A histidine on a β-strand marks this site on a transcriptional regulator from an unclassified Mesorhizobium. The sequence shown may be just one domain of that protein, and the binder is a 92-residue minibinder.

Target: MNDNEERPVTIITGRVWKKKGGKPEGVHVMLVAPDDDSAVRKALGSLAAEGYAEAELDQIGDMDGAPDDE

Starting binder: SLRRTRRVLAIVTDKKGNQRTLPLIVIIEEKEEGGEPVYDVIYILRGAKDDRLAFLILKGLPEQQEKVIEYVDIADILNITVSKDGVTITPQ

Predicted starting complex, target first:
Amino acid sequence: MNDNEERPVTIITGRVWKKKGGKPEGVHVMLVAPDDDSAVRKALGSLAAEGYAEAELDQIGDMDGAPDDE
Amino acid sequence: SLRRTRRVLAIVTDKKGNQRTLPLIVIIEEKEEGGEPVYDVIYILRGAKDDRLAFLILKGLPEQQEKVIEYVDIADILNITVSKDGVTITPQ
């Protein structure tokens, strides 16, 4: 049986704040999701679980090509 | 589902061969798809400002060794190793 699955890795770039009013830190979130909306929700949920107070996502793209202005 | 988080230092190699050490958070979540366990891995690379990364991602458990090779032509090449609970990421 062939188990070869092809889900592209999504790259989301942005900034996160450990606490309100603090210095932002650049971040790249890489994950697999079925579409961009799911990727964004998963990324935000994971950042919140890591204790970041705020996040601002700037770009979303795939690992297969150059970043898009999505 | 079961979720584990590891915090490691990733060696990121750019296109010119320069290496940097950046904090990487690896979140490994086990869930079921079609009645079988599937491991979902989320990487959070901190401190990567204007950099874009290209890296090789291995999906699944190490014993499965399923490779998902995504080379994105960007400024940096990421080299990440997660040896005992997750996916090994290798530079090109």

The binder's third strand pairs with the target strand carrying His28 and Met30. Every structure and every effect on binding described here is computed, not measured. Residues are the binder's unless marked as the target's.

Problem: What happens with alanine in place of Val41, asparagine in place of Arg46 and valine in place of Ala54? Val41 grazes target Met30 and Leu31, Arg46 bonds to target Glu25 and Tyr52, and Ala54 has no steady contact.

Solution: Predicted affinity decreases sharply, and no reliable complex emerges. Asparagine cannot replace arginine's salt bridge to Glu25, a plausible cause, though the other changes may contribute.

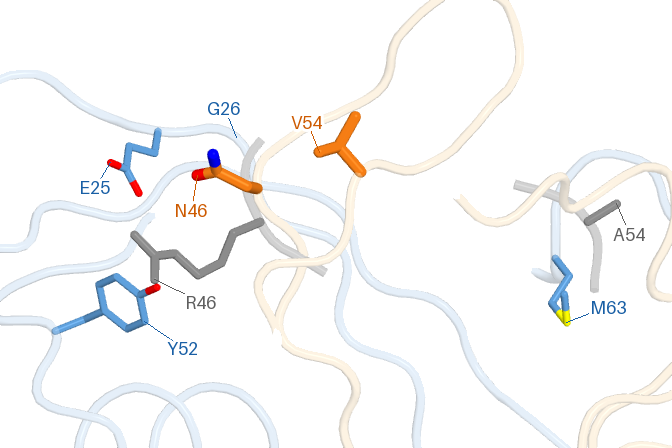
Asparagine in place of Arg46 and valine in place of Ala54 near target Glu25 and Tyr52, with old side chains gray, new ones orange and target residues blue. The close-ups each come from a single predicted structure, whose polar contacts are dashed; a bond that most other predictions lack is treated as absent in the text.

Problem: How does a mutant fare with asparagine in place of Leu45, methionine in place of Arg52 and tyrosine in place of Val72? Leu45 pairs backbones with target His28, Arg52 has no regular partner, and Val72 rests on target Met63.

Solution: It comes out far behind in the prediction, with its placement uncertain. Asparagine favors strands less than leucine does and may unsettle the pairing.

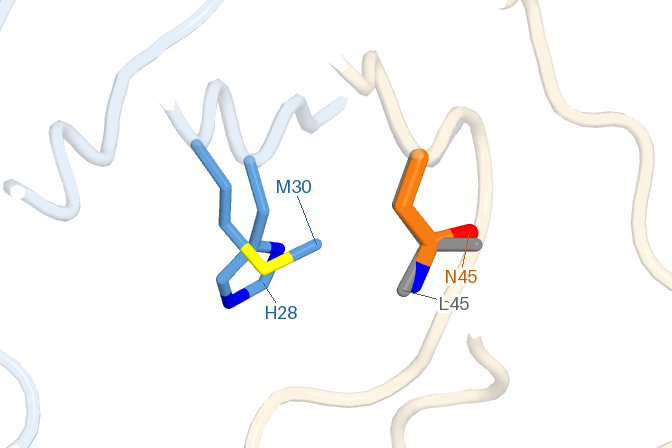
Asparagine in place of Leu45, with target His28 and Met30.

Problem: What follows from histidine in place of Arg7, proline in place of Glu33 and phenylalanine in place of Tyr71? Only Arg7 holds the target steadily, through a salt bridge to its Glu50.

Solution: The mutant is much less likely to bind, by the model, and finds no dependable position. The bridge may be lost, or proline may distort the second strand.

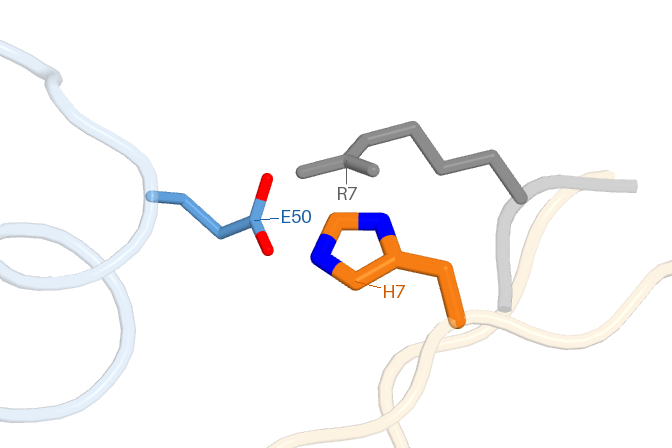
Histidine in place of Arg7 near target Glu50, overlaid on the earlier pose.

Problem: Does glycine in place of Leu53, a helix residue without steady target contact, matter?

Solution: This change alone is predicted to weaken binding greatly, leaving no trustworthy arrangement. Contacts do not explain it; flexible glycine probably destabilizes the helix or removes internal packing.

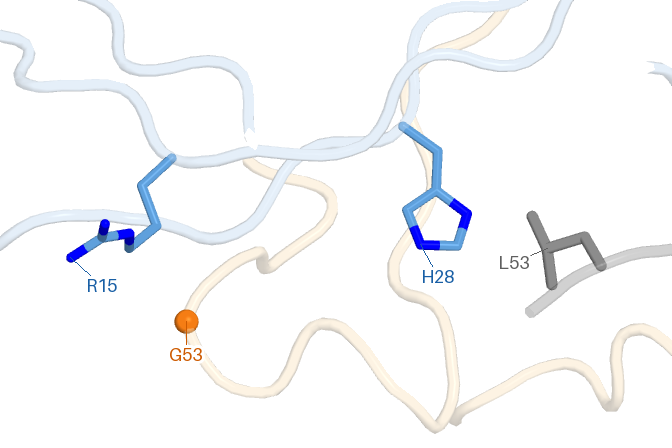
Glycine in place of Leu53 near target Arg15 and His28, overlaid on the earlier pose.

Problem: What about asparagine in place of Ile27, methionine in place of Arg46 and tryptophan in place of Glu70? Ile27 brushes target Ser46 and Glu50, Arg46 bonds to target Glu25 and Tyr52, and Glu70 skims target Met63.

Solution: Predicted affinity decreases steeply, and docking is uncertain. Methionine is long like arginine but uncharged, which again suggests a role for the salt bridge without isolating it.

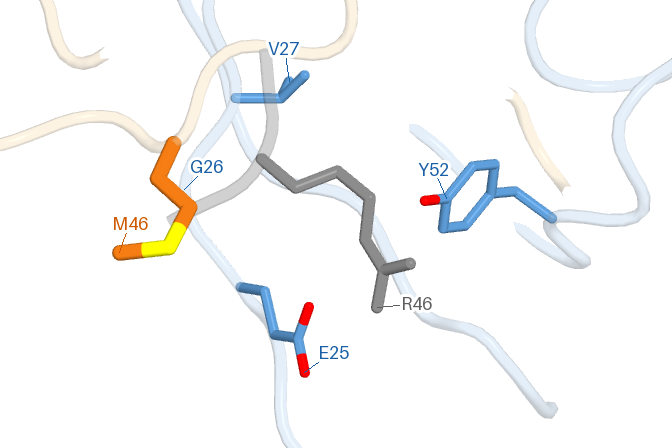
Methionine in place of Arg46, with target Glu25 and Tyr52.

Problem: What comes of asparagine in place of Gly47, threonine in place of Ala48 and serine in place of Val72? Gly47 pairs backbones with target Gly26, Ala48 touches and hydrogen-bonds to target His28, and Val72 meets target Met63.

Solution: The mutant falls far behind in the prediction, without a convincing complex. Larger side chains may crowd the loop where it leaves the paired strand.

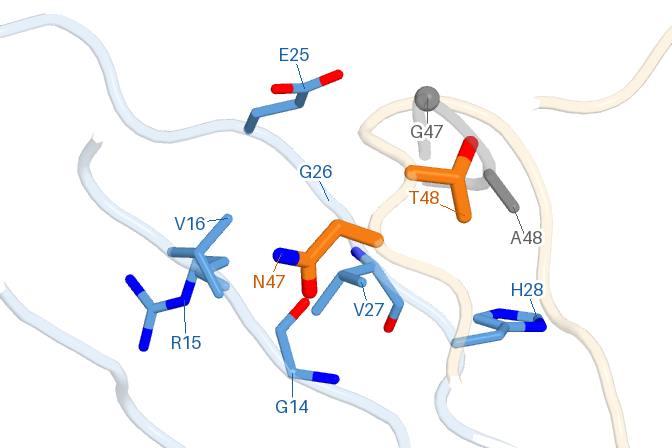
Asparagine in place of Gly47 and threonine in place of Ala48 near target Gly26 and His28, overlaid on the earlier pose.

Problem: What is the effect of proline in place of Lys15, threonine in place of Ile42 and glutamate in place of Asp51? Lys15 has no steady contact, Ile42 lies against target Leu31, Lys42 and Ser46, and Asp51 hardly reaches target His28.

Solution: Predicted affinity increases greatly, making this the best design so far, with all three changes carried forward. Pro15 stays clear of the target, Thr42 keeps only target Leu31, and Glu51 touches and hydrogen-bonds to target His28.

The binder shifts, bringing Ala54, Phe55 and Leu58 against target His28, Ala66 and Ile11, respectively. Packing is lost between Ala48 and target His28, Phe55 and target Met30, and Val72 and target Met63. Glutamate's longer reach may help seat the helix, but no change can be credited alone.

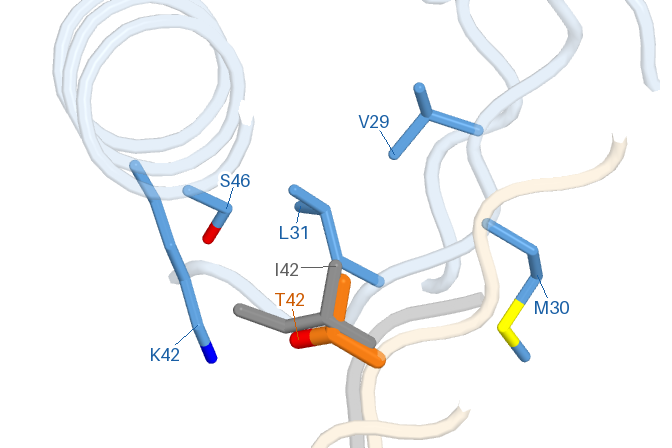
Threonine in place of Ile42, with target Leu31, Lys42 and Ser46.

Problem: What happens with serine in place of Arg3, glutamate in place of Arg46 and tyrosine in place of Leu58? Arg3 has no steady contact, Arg46 holds target Glu25 and Tyr52 while near target Lys18, and Leu58 sits on target Ile11, His28 and Met30.

Solution: The mutant is far less likely to bind, by the model, and cannot be placed reliably. Glutamate could repel target Glu25, and tyrosine may be too bulky for leucine's spot.

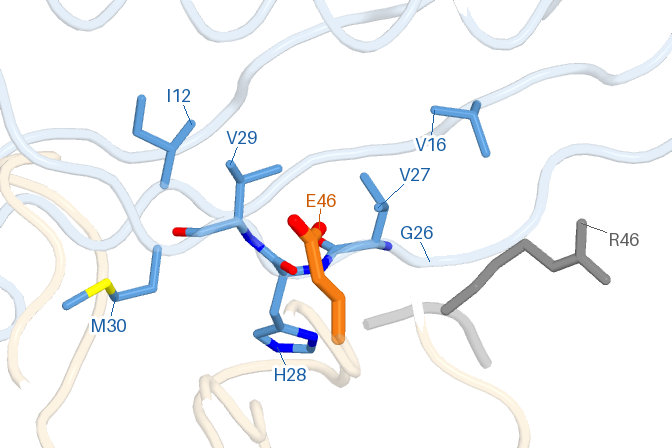
Glutamate in place of Arg46 near target Gly26 and His28, overlaid on the earlier pose.

Problem: How does the binder respond to methionine in place of Tyr43, glutamate in place of Arg52 and asparagine in place of Ala54? Tyr43 lies on target Met30 and pairs with its backbone, Arg52 touches target Asp69, and Ala54 meets target His28.

Solution: These changes are predicted to weaken binding greatly. Met43 keeps tyrosine's contacts, but Glu52 and Asn54 have no steady ones. The binder moves, Asp50 and Leu53 take over from Glu51 at target His28, and Arg46 stops packing against target Glu25. A displaced helix may explain the loss.

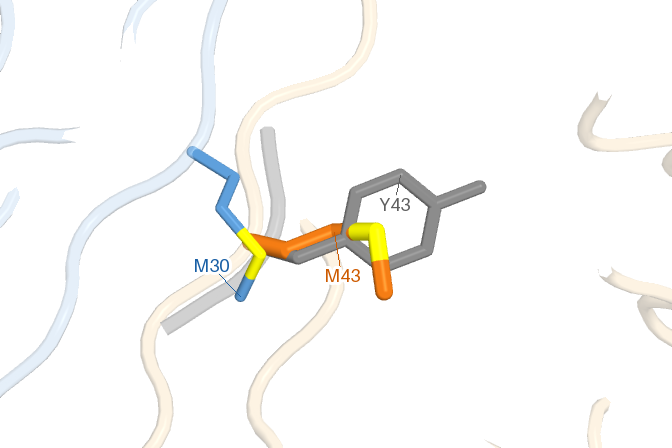
Methionine in place of Tyr43, with target Met30.

Problem: Does aspartate in place of Glu33, which has no regular target partner, make a difference?

Solution: Predicted affinity is about the same, and the change is not kept. Aspartate retains the charge and likewise stays off the target.

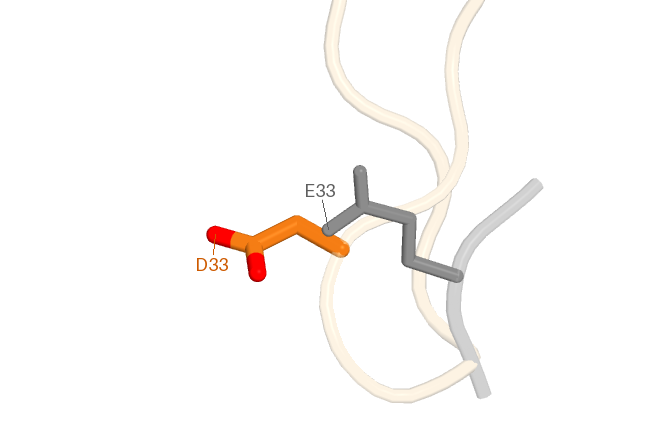
Aspartate in place of Glu33, with the old binder overlaid on the new pose and no target residue close enough to draw.

Problem: What about phenylalanine in place of Arg3, glutamate in place of Asp40 and isoleucine in place of Phe55? Arg3 lacks steady contact, Asp40 forms a salt bridge with target Lys42, and Phe55 covers target Ile11, Met63 and Gly65 through Pro67.

Solution: The mutant comes out roughly level in the prediction and is set aside. Phe3 remains unengaged, Glu40 keeps the bridge and adds target Val32, and Ile55 retains only target Ile11. Lys59 gains a hydrogen bond to the backbone of target Met63, so gains may offset losses.

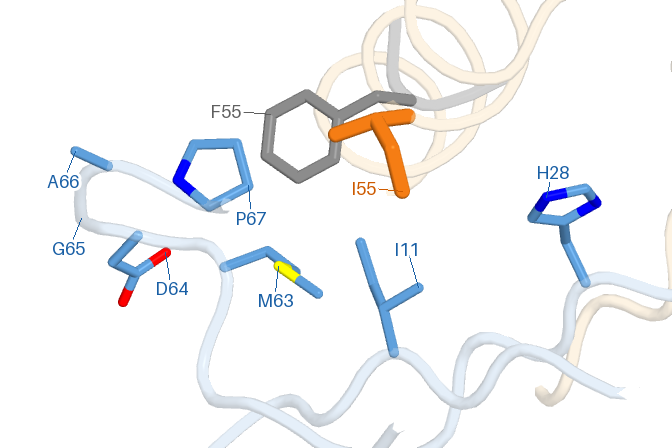
Isoleucine in place of Phe55, with target Ile11, Met63 and Pro67.

Problem: What does leucine in place of Pro62, a helix residue resting on target Met30, do?

Solution: It is predicted to strengthen binding, and the mutant becomes the best design so far. Leu62 reaches target Val9, Met30 and Met63, although Leu58 leaves target His28. Leucine probably covers this nonpolar patch more fully, and it also suits a helix better than proline.

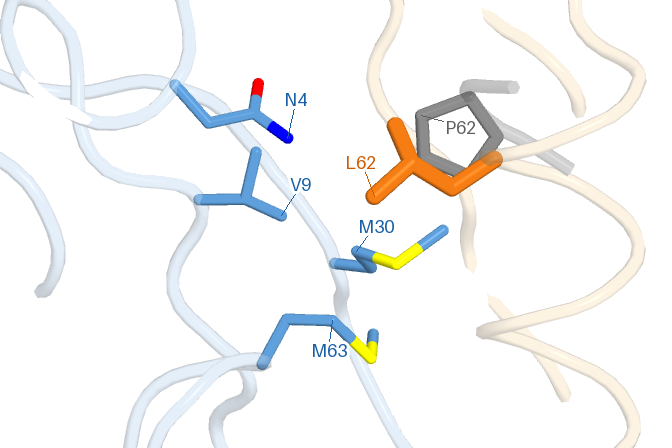
Leucine in place of Pro62, with target Val9, Met30 and Met63.

Problem: What follows from valine in place of Thr42, phenylalanine in place of Gly47 and phenylalanine in place of Leu58? Thr42 touches target Leu31, Gly47 pairs with target Gly26, and Leu58 contacts target Ile11 and Met30.

Solution: Predicted affinity decreases sharply, with no credible complex. Either ring could crowd a close-fitting spot, consistent with the earlier mutants at positions 47 and 58.

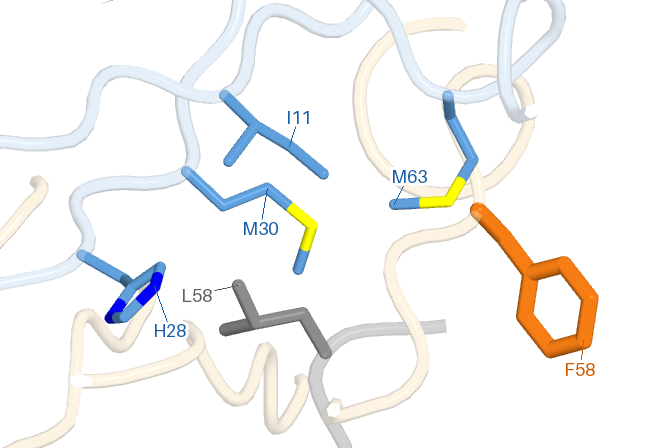
Phenylalanine in place of Leu58 near target Ile11 and Met30, overlaid on the earlier pose.

Problem: How does a mutant fare with tyrosine in place of Arg7, phenylalanine in place of Arg20 and lysine in place of Phe55? Arg7 bridges to target Glu50, Arg20 has no steady contact, and Phe55 lies on target Ile11 and Met63.

Solution: It is about as likely to bind, by the model, and is not adopted. Tyr7 touches and hydrogen-bonds to target Glu50, Phe20 stays clear, and Lys55 keeps target Ile11. Position 7 apparently can do without a charge.

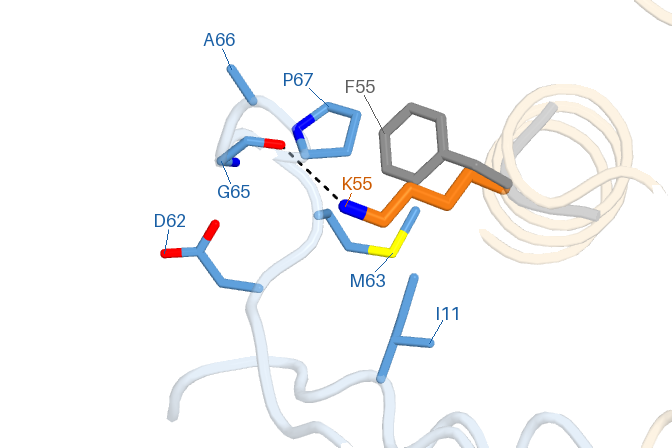
Lysine in place of Phe55, with target Ile11 and Met63.

Problem: What comes of isoleucine in place of Thr42, arginine in place of Phe55 and isoleucine in place of Val72? Thr42 meets target Leu31, Phe55 meets target Ile11 and Met63, and Val72 now has no steady contact.

Solution: Predicted affinity barely moves, and the best design so far stands. Ile42 adds target Lys42, and Ile72 stays unengaged. Arg55 keeps target Ile11 and hydrogen-bonds to the backbone of target Asp62 and Met63, while Leu62 loses target Met63. The return to isoleucine suggests threonine was not essential to the earlier gain.

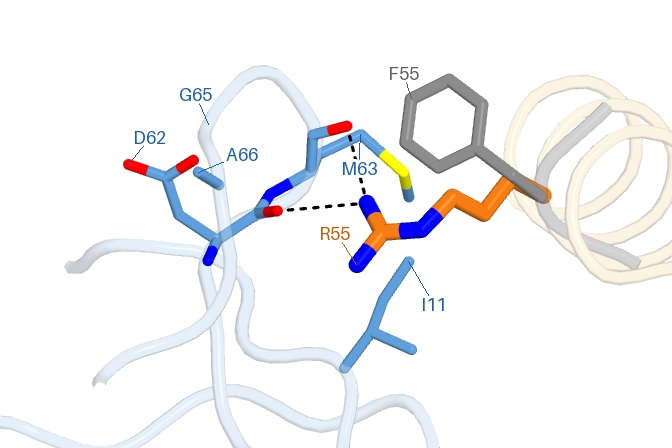
Arginine in place of Phe55, with target Ile11, Asp62 and Met63.

Problem: What happens with alanine in place of Val41, histidine in place of Leu45 and phenylalanine in place of Leu61? Val41 grazes target Met30 and Leu31, Leu45 pairs backbones with target His28, and Leu61 skims target Met30.

Solution: The mutant comes out far behind in the prediction. Ala41 only brushes target Leu31, Phe61 has no steady contact, and Ile27 gains target Ser46. His45 keeps the pairing and leans on target His28, but Gly47 loses its bond to target Gly26 and Leu58 leaves target Ile11. Histidine may wedge these neighbors away, though the cause is not isolated.

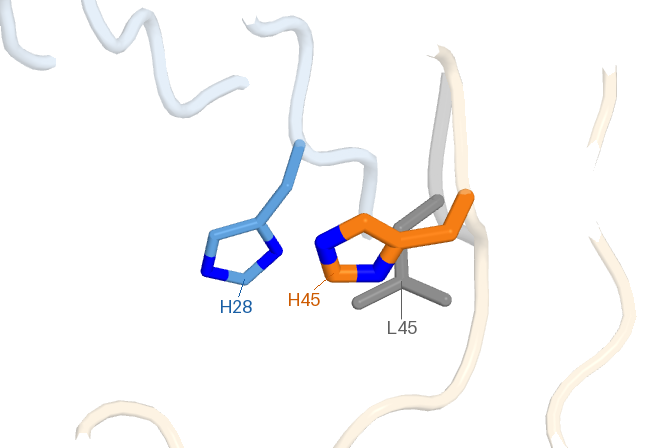
Histidine in place of Leu45, with target His28.

The best design overall has proline in place of Lys15, threonine in place of Ile42, glutamate in place of Asp51 and leucine in place of Pro62. It is far ahead of the start in the prediction, with a confidently modelled interface.

Final binder: SLRRTRRVLAIVTDPKGNQRTLPLIVIIEEKEEGGEPVYDVTYILRGAKDERLAFLILKGLLEQQEKVIEYVDIADILNITVSKDGVTITPQ

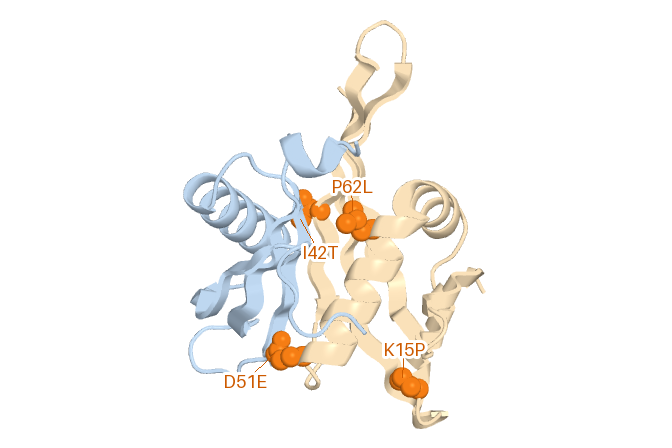
The final complex, with the target pale blue, the binder pale orange and side chains that differ from the start as orange spheres.

The predictions favor a binder that pairs Tyr43, Leu45 and Gly47 with the backbone of target Met30, His28 and Gly26, while Ile44 packs against target Val29 and Leu47. Along the helix, they favor glutamate at 51 and a small residue at 54 beside target His28, and leucines at 58 and 62 over the nonpolar patch of target Val9, Ile11, Met30 and Met63.

Around this core, they favor arginine at 46 for target Glu25 and Tyr52, an acid at 40 for target Lys42, and arginine or tyrosine at 7 for target Glu50. Position 55 accepts varied side chains that reach target Ile11.

The clearest things to avoid are glycine at 53 and proline at 62. The predictions also disfavor replacing Leu45, Arg46 or Gly47, or putting an aromatic ring at 58, though that evidence comes only from combined changes.